Engineer: The target is a bacterial cytoplasmic protein: MFDKRDLVRLANMKMPFGKYSGRVLIDLPEPYLLWFAKQGFPDGELGRLLALTLEMKIEGLEEVIRPLKGFSLDAQA

The starting antibody Fv, with heavy (HC) and light (LC) chains each numbered sequentially, is: VH: QVQLVQSGAEVKKPGASVKVSCKAFGYTLTYSSIHWVRQAPGQGLEWVGWIYFYIGYTNYAQKFQGRVTMTRDTSISTAYMELSRLRSDDTAVYYCARASKDHYAMDIWGQGTMVTVSS VL: DIQMTQSPSSVSASVGDRVTIACRASESVLNYLNWYQQRPGKAPQLLIYAASSLQSGVPSRFSGSGSGTDFTLTINSLQPEDFATYYCQQRKSFQRTFGGGTKLEIK

Predicted structure:
């Protein structure tokens, strides 16, 4: 069972580096995510969310994430 | 012809393990998920889990977590399901099924493998 | 786990009849709902995916409707080959679950 806050993160957090820097995580191409799965995801929250992004794409559940674009978890920031 | 062919029937004693194979003919499984679904005699369908063929990523039904292992061999287009610490209530036909990337539903099914667990 | 409840558990009908089978989810599955047909002694076959989309090769007398928690499979003009058990299955959760099945008997 995934944290609902993580779904909002997938819809809004941007890739901080690489070929797709600035792209929202759920919009990253599956082949790019599969590349990470083969060599290892980054440590920490980014790696965890990239793995979850891949899992949502493998399961065909991206449409669960799409309505969450534009939502914010951080009212202070 | 596109099909999934499963290994033959197995008779096992409680406490043993069984490994069922599922080989694809007529298509490539690379970006496919292979699901395993079982059916006890006279009962409905029960989802066991799946494996994503490309990277070997798996998800198991909670009921089977710790007792089931799904693997694959990409060189021979074959998926495997191993169920350990068998009990009499594991007696069932075990199906493999391919999920299409187009709609993620189980659209091609193997013929089923009867696994009988008896003391 | 999302529980799927089918009704009725069995139904008898005549060739040419219209038959309706219901499926209810314990929580919303949006449109992530599939229907399968299983003829006696055979593996299941996909009929409908995404609640209402007909799988290739499935006769147009089959249709699916609903979203969220309440879904219906309809068979218009029942044929002898439609004698089978029908299962709904949700895939909104990583934990796939099937309904208990509806056995359709042809009179």
């Amino acid at each position: 069972m995934f944290d609902k806050r993580d779904l909002v993160r997938l819809a809004n957090m941007k890739m901080p580096f690489g070929k797709y820097s600035g792209r929202v995580l759920i919009d990253l191409p599956e082949p790019y995510l599969l590349w990470f799965a083969k060599q290892g995801f980054p440590d920490g929250e980014l790696g965890r969310l990239l793995a979850l992004t891949l899992e949502m794409k493998i399961e065909g559940l991206e449409e669960v994430i799409r309505p969450l674009k534009g939502f914010s978890l951080d009212a202070q920031a | 012809q596109v099909q999934l062919v499963q290994s033959g029937a197995e008779v096992k004693k409680p406490g043993a393990s069984v490994k069922v194979s599922c080989k694809a003919f007529g298509y490539t499984l690379t970006y496919s998920s292979i699901h395993w679904v079982r059916q006890a005699p006279g009962q409905g369908l029960e989802w066991v889990g799946w494996i994503y063929f490309y990277i070997g990523y798996t998800n198991y039904a909670q009921k089977f977590q710790g007792r089931v292992t799904m693997t694959r061999d990409t060189s021979i287009s074959t998926a495997y399901m191993e169920l350990s610490r068998l009990r009499s209530d594991d007696t069932a036909v075990y199906y493999c099924a391919r999920a299409s990337k187009d709609h993620y539903a189980m659209d091609i099914w193997g013929q089923g493998t009867m696994v009988t667990v008896s003391s | 786990d999302i529980q799927m409840t089918q009704s009725p558990s069995s139904v008898s009908a005549s060739v040419g009849d219209r038959v309706t089978i219901a499926c209810r989810a314990s929580e919303s599955v949006l449109n992530y709902l599939n229907w399968y047909q299983q003829r006696p002694g055979k593996a299941p076959q996909l009929l409908i995916y995404a609640a209402s989309s007909l799988q290739s090769g499935v006769p147009s007398r089959f249709s699916g409707s609903g979203s969220g928690t309440d879904f219906t499979l309809t068979i218009n003009s029942l044929q002898p080959e439609d004698f089978a058990t029908y299962y709904c299955q949700q895939r909104k959760s990583f934990q796939r679950t099937f309904g208990g099945g509806t056995k359709l008997e042809i009179k």

Analyst: Every structure and binding outcome here is computed, not measured.

Engineer: Take Y to F at HC position 54, with Y to W at position 32, R to M at 91 and F to K at 94 in the LC. Is this variant affinity-enhancing, affinity-reducing or neutral?

Analyst: Strongly affinity-reducing, by prediction, so the starting design stays. No reliable binding arrangement emerges. Originally, LC F94 nestles among target F2, E55, M56, E59 and L61, while LC R91 hydrogen-bonds to the target backbone. Disturbing either could be costly, but the four replacements cannot be separated.

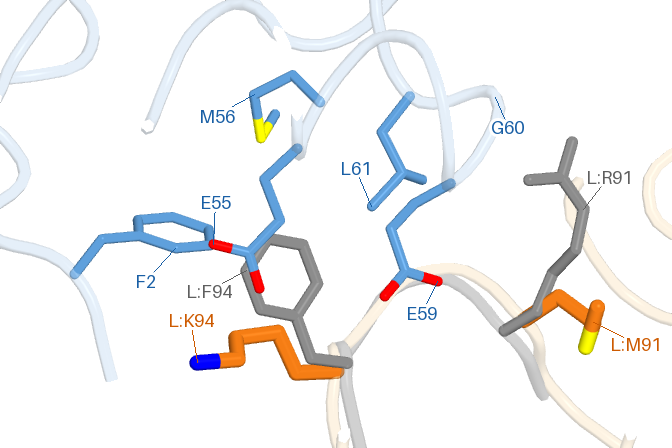
LC F to K at 94 and R to M at 91, overlaid on the earlier pose, with old side chains gray, new ones orange and target F2, E55, M56, E59, G60 and L61 blue. Only one of the repeated predictions is pictured each time, with dashes for its possible hydrogen bonds; the discussion ignores those that don't recur across predictions.

Engineer: Does affinity improve with HC Y to R at position 31 and Y to D at 104, plus LC R to L at 91 and F to S at 94?

Analyst: No, predicted affinity falls sharply, and the antibody's placement becomes uncertain. HC Y31 originally rests on target L34, and HC Y104 on target E59 and G60. Removing three aromatic rings and putting an acid near that glutamate are plausible costs, though neither is isolated.

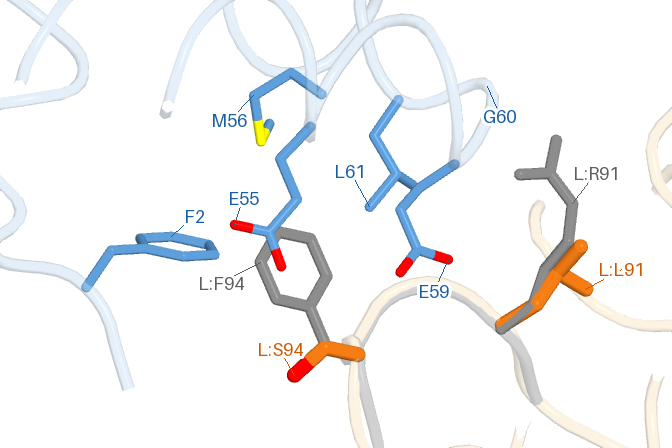
LC F to S at 94 and R to L at 91, overlaid on the earlier pose beside target F2, M56, E59 and L61.

Engineer: Should I worry about Y to H at HC position 104 alone?

Analyst: No, predicted binding is about the same, so tyrosine stays. Histidine still lies against target E59 and G60 and adds a hydrogen bond to the target I58 backbone. Either ring seems adequate here.

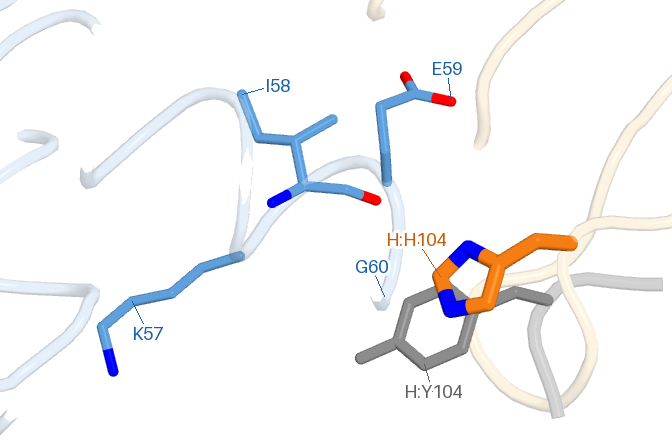
HC Y to H at 104, with target K57, I58, E59 and G60.

Engineer: How would you classify HC W to M at position 50 and Y to N at 104, with LC Y to W at 32 and F to H at 94?

Analyst: Strongly affinity-reducing in the predictions, with no dependable complex. HC W50 normally covers target I58 and E59 and hydrogen-bonds to the latter, which a methionine side chain cannot do. LC position 94 also becomes more polar. Any of the four replacements may contribute.

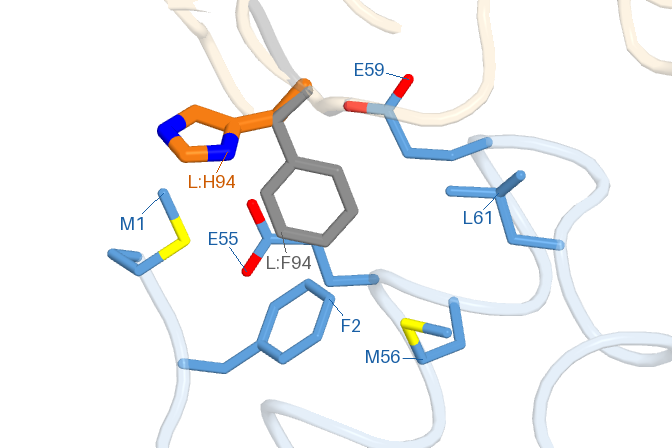
LC F to H at 94, overlaid on the earlier pose near target F2, E55, M56, E59 and L61.

Engineer: Does R to Y at LC position 91 enhance affinity over the best design so far?

Analyst: No, predicted affinity is greatly diminished, and the binding geometry is unresolved. Arginine donates hydrogen bonds to the backbone of target E59 and G60. A rigid tyrosine probably cannot reproduce that arrangement.

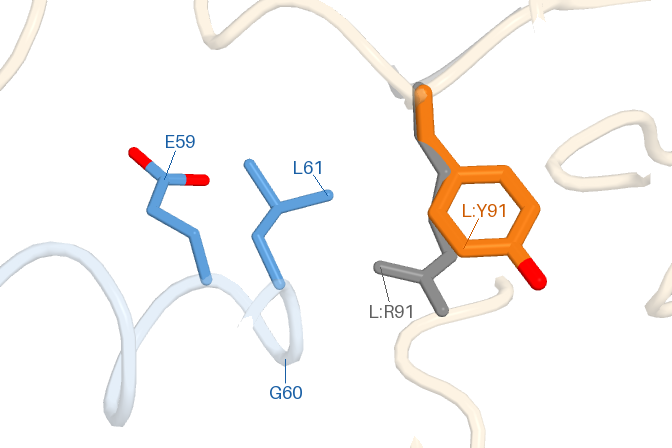
LC R to Y at 91, overlaid on the earlier pose beside target E59, G60 and L61.

Engineer: Is R to S at LC position 96 a cause for concern?

Analyst: Yes, binding is predicted to worsen. Arginine forms a salt bridge with target E59, whereas serine makes no lasting contact. The short, neutral side chain likely leaves that acid without a charged partner. The starting design still stands.

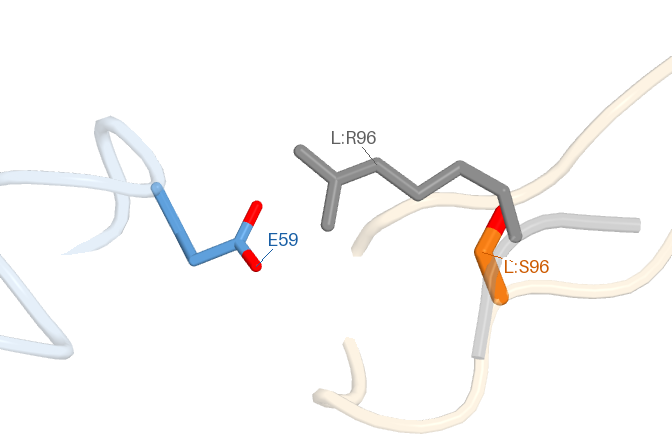
LC R to S at 96, with target E59.

Engineer: How does K to L at LC position 92 classify?

Analyst: Affinity-enhancing, by prediction, and it becomes the best design so far. Lysine only grazes target L61, while leucine brushes target F2, L61 and V64. A nonpolar side chain may suit those hydrophobic neighbours better, though such light contacts explain little.

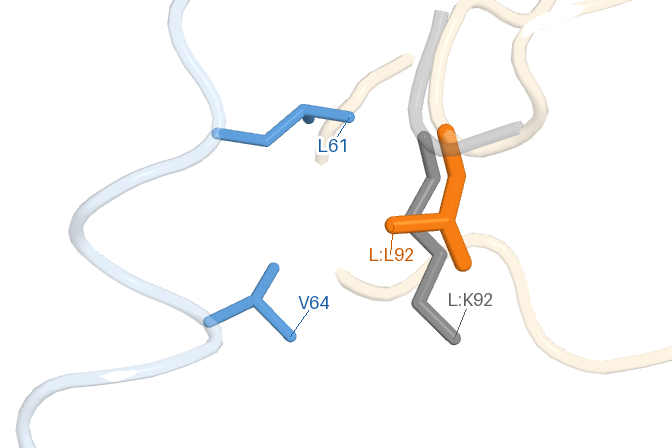
LC K to L at 92, with target L61 and V64.

Engineer: On that background, does R to K at LC position 96 enhance affinity?

Analyst: Yes, predicted affinity rises, and the replacement is carried forward. Both residues form a salt bridge with target E59. Alongside the serine result, this suggests that positive charge matters, but the contacts do not show why lysine beats arginine.

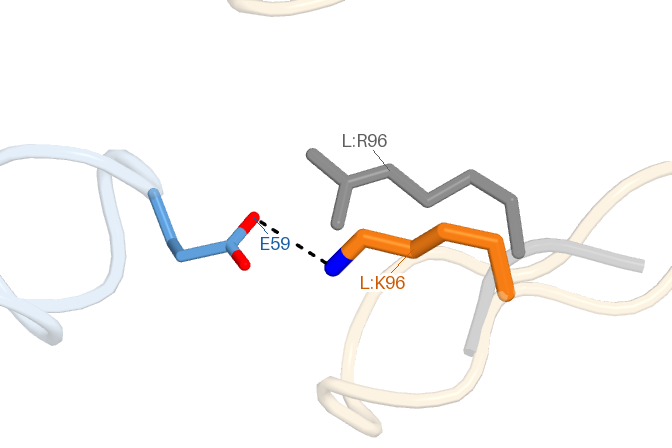
LC R to K at 96, with target E59.

Engineer: Should I be wary of R to I at LC position 91?

Analyst: Yes, binding is predicted to worsen greatly. The hydrogen bonds to the backbone of target E59 and G60 disappear, and isoleucine merely skims target L61. Elsewhere, HC Y31 gains contact with target L34, while HC Y54 loses its hydrogen bond to target K38. As with tyrosine, losing arginine's hold on the backbone is the likely cost.

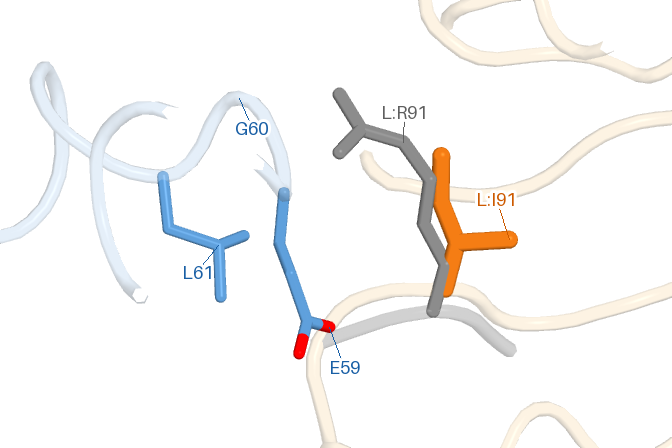
LC R to I at 91, with target E59, G60 and L61.

Engineer: Is S to L at HC position 33 enhancing, reducing or neutral?

Analyst: Neutral for predicted affinity, so serine stays. Leucine settles against target I58, which serine hardly reaches. LC L92 also gains packing with target F2, but HC Y54 loses its packing with target K38, so the changes may cancel.

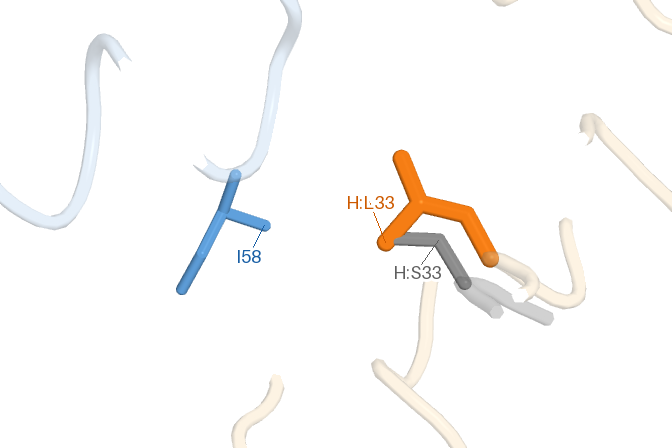
HC S to L at 33, with target I58.

Engineer: Does affinity improve with HC Y to I at position 54 and Y to R at 57, plus LC V to I at 29 and Y to F at 32?

Analyst: Yes, predicted affinity is enhanced, and all four enter the best design so far. HC Y57 scarcely meets target I58, whereas the arginine lies against target E55 and forms a salt bridge with it. LC F32 keeps target L61 and V64 and adds E63. HC I54 keeps target L34 but gives up K38, and HC Y52 gains packing with target E30. LC position 29 makes no stable contact either way. The new charge pair is a plausible contributor, but no replacement can take individual credit.

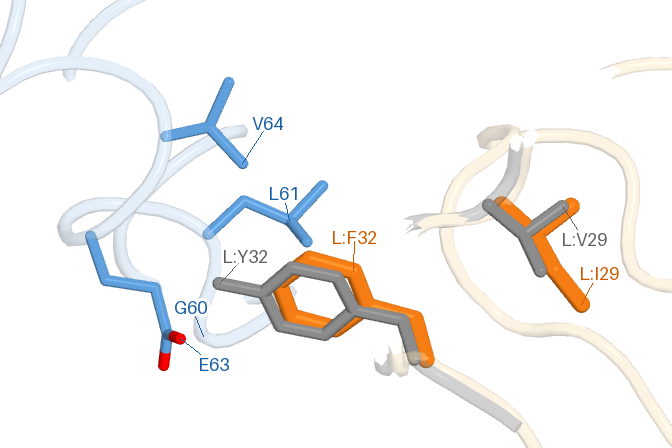
LC Y to F at 32 and V to I at 29, with target G60, L61, E63 and V64.

Engineer: Should K to F at HC position 101 worry me?

Analyst: Yes, predicted binding is far weaker, with no trustworthy placement. Lysine forms a salt bridge with target E30 and a hydrogen bond to the target K57 backbone. Phenylalanine can supply neither, which probably explains the loss.

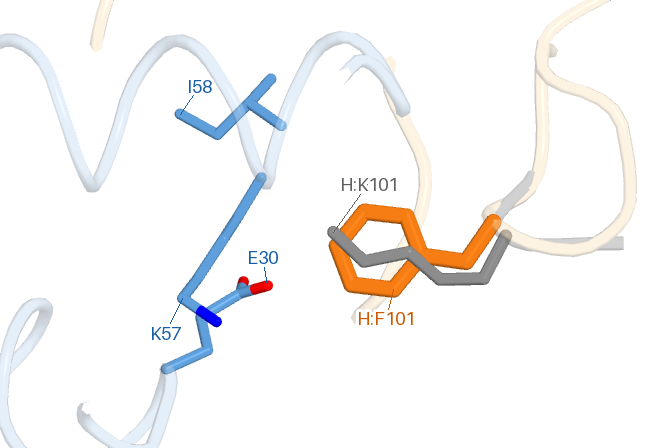
HC K to F at 101, overlaid on the earlier pose beside target E30, K57 and I58.

Engineer: How would you classify E to P at LC position 27?

Analyst: Neutral in the predictions, and it is not kept. Glutamate only brushes target M1, and proline has no persistent contact, so this position seems peripheral.

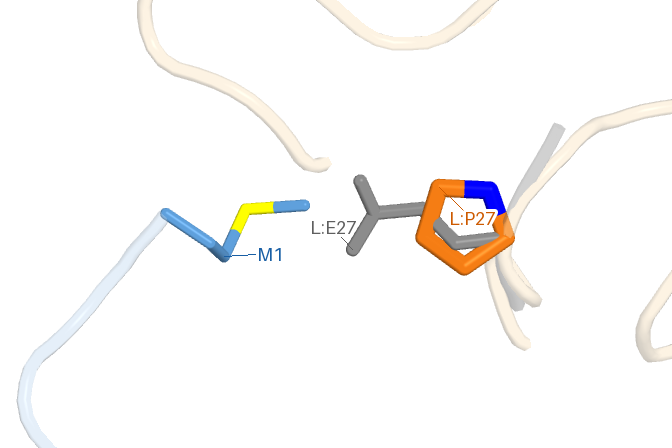
LC E to P at 27, with target M1.

Engineer: Is affinity enhanced by HC I to Y at position 54, I to L at 55 and Y to M at 104, with LC L to K at 92?

Analyst: No, predicted affinity drops steeply. HC Y54 regains target K38, HC L55 adds target A37 to L34 and K38, and HC M104 still covers target E59 and G60. However, LC position 92 trades packing against target M1 for a glancing contact with L61. HC Y52 also loses packing with target E30, and LC F94 with target L52. Restoring LC K92 undoes an earlier gain, but its share of this loss is unknown.

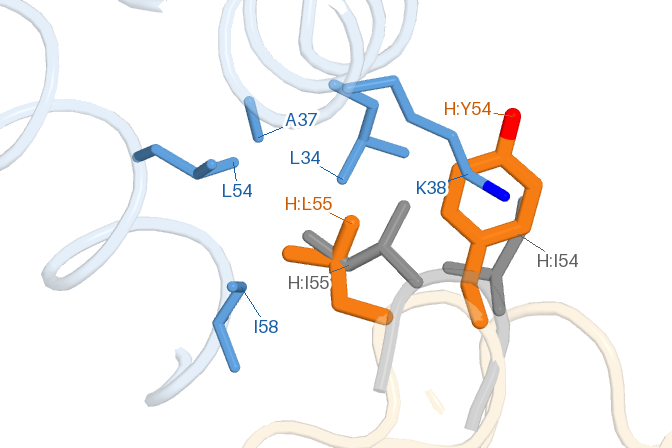
HC I to L at 55 and I to Y at 54, with target L34, A37, K38, L54 and I58.

Engineer: Need I worry about F to L at LC position 32?

Analyst: No, modelled binding is comparable, and phenylalanine stays. Leucine only skims target L61, E63 and V64, where the ring sits snugly. LC R91 gains a salt bridge with target E63, which may compensate.

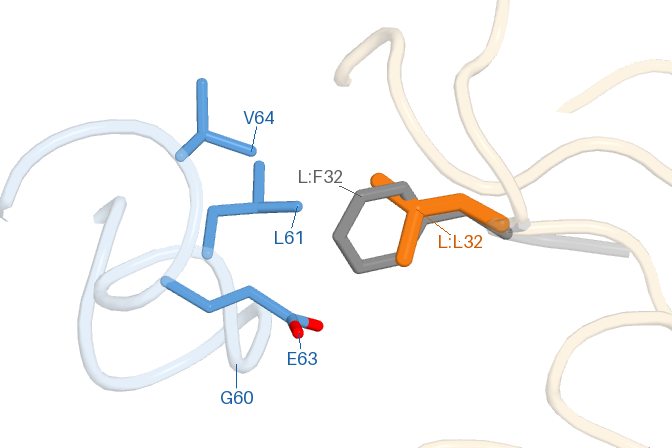
LC F to L at 32, with target G60, L61, E63 and V64.

Engineer: Classify the variant with HC Y to T at position 31 and I to H at 54, plus LC F to D at 32 and F to L at 94.

Analyst: Strongly affinity-reducing, as predicted. HC T31 lets go of target L34, although HC H54 still reaches it. LC D32 retains just a faint contact with target L61, and LC L94 keeps target F2 and E59 but loses L52, E55, M56 and L61. HC Y52 loses packing with target E30 too. Thinner packing and an added acid near target E63 could both hurt, but their effects are entangled.

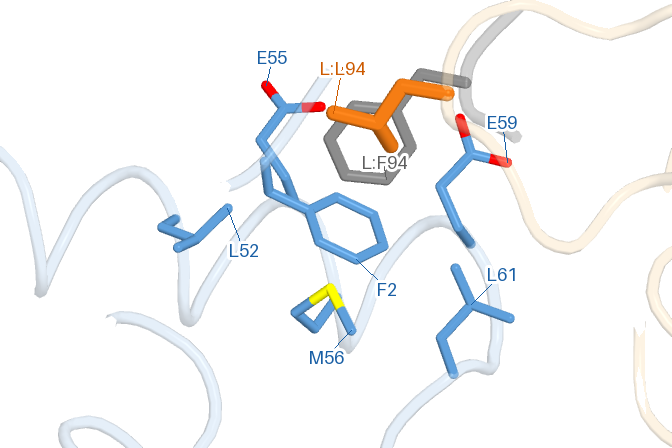
LC F to L at 94, with target F2, L52, E55, M56, E59 and L61.

Engineer: Does F to Y at LC position 32 enhance affinity?

Analyst: No, predicted affinity is comparable, so phenylalanine remains. Tyrosine keeps target L61 and V64 while losing E63. This reversal suggests that removing the hydroxyl was not the main source of the earlier combined gain.

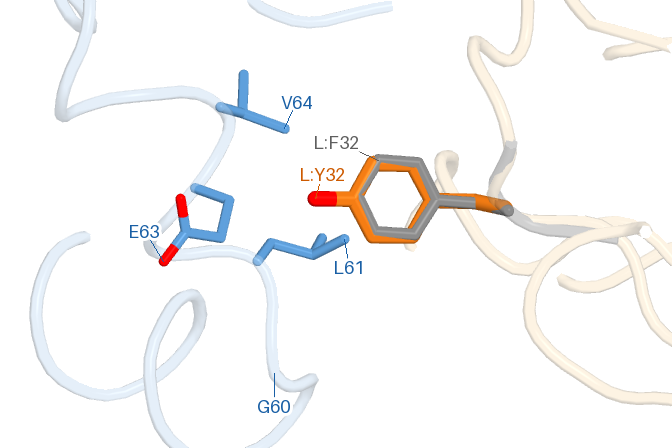
LC F to Y at 32, with target G60, L61, E63 and V64.

Engineer: Should I be concerned about Y to W at HC position 52?

Analyst: Yes, binding is predicted to be much worse. Tryptophan still meets target I58 but loses tyrosine's packing and hydrogen bond with target E30. A new hydrogen bond from HC N59 to target E55 does not make up for it. Tyrosine's shape and hydroxyl probably fit this spot better.

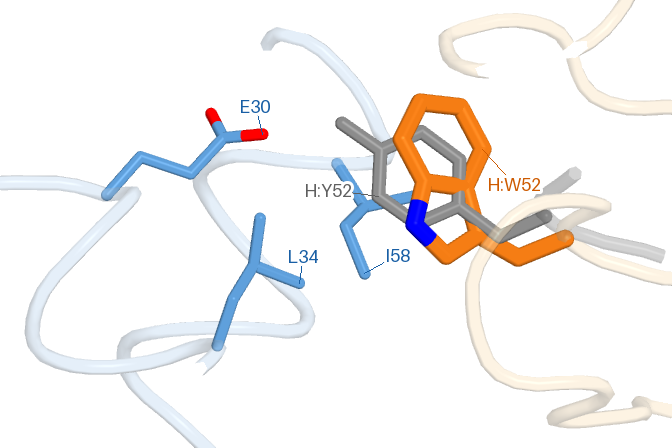
HC Y to W at 52, with target E30, L34 and I58.

Engineer: Which design is best overall?

Analyst: The one carrying HC I54 and R57 with LC I29, F32, L92 and K96. It is predicted to bind far better than the start, and its interface is modelled with confidence.

Its sequence is: VH: QVQLVQSGAEVKKPGASVKVSCKAFGYTLTYSSIHWVRQAPGQGLEWVGWIYFIIGRTNYAQKFQGRVTMTRDTSISTAYMELSRLRSDDTAVYYCARASKDHYAMDIWGQGTMVTVSS VL: DIQMTQSPSSVSASVGDRVTIACRASESILNFLNWYQQRPGKAPQLLIYAASSLQSGVPSRFSGSGSGTDFTLTINSLQPEDFATYYCQQRLSFQKTFGGGTKLEIK

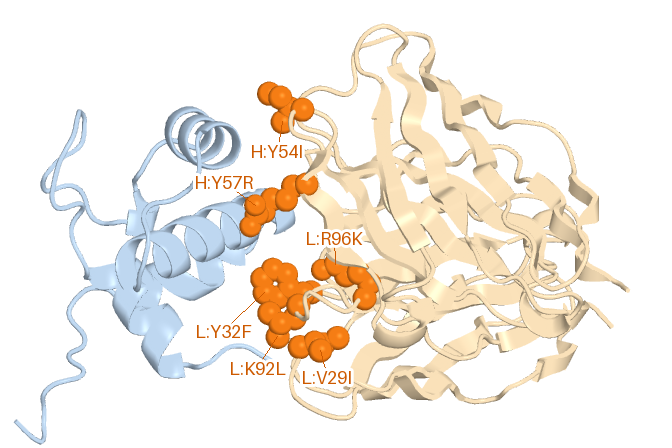
The whole final complex, with the target pale blue, the binder pale orange and side chains that differ from the start as orange spheres.

Engineer: What does this target want from a binder?

Analyst: The predictions favor positive charges and hydrogen-bond donors facing its acids and exposed backbone. Single replacements give the clearest support to HC K101 and Y52 at target E30, LC R91 at the backbone of target E59 and G60, and a positive residue at LC 96, preferably lysine, for target E59. HC R57 pairs with target E55, though its benefit is seen only in combination.

They also favor hydrophobic packing around those polar contacts: LC F94 among target F2, L52, M56 and L61, HC W50 over target I58, and HC Y31, I54 and I55 on target L34. That evidence comes from contacts and combined variants, whereas leucine at LC 92 helps on its own. There is some latitude at HC 104, for tyrosine or histidine, and at LC 32, for phenylalanine, tyrosine or leucine.

The predictions argue against uncharged replacements at HC 101, LC 91 or LC 96, enlarging HC Y52 to tryptophan, and removing several interface rings at once.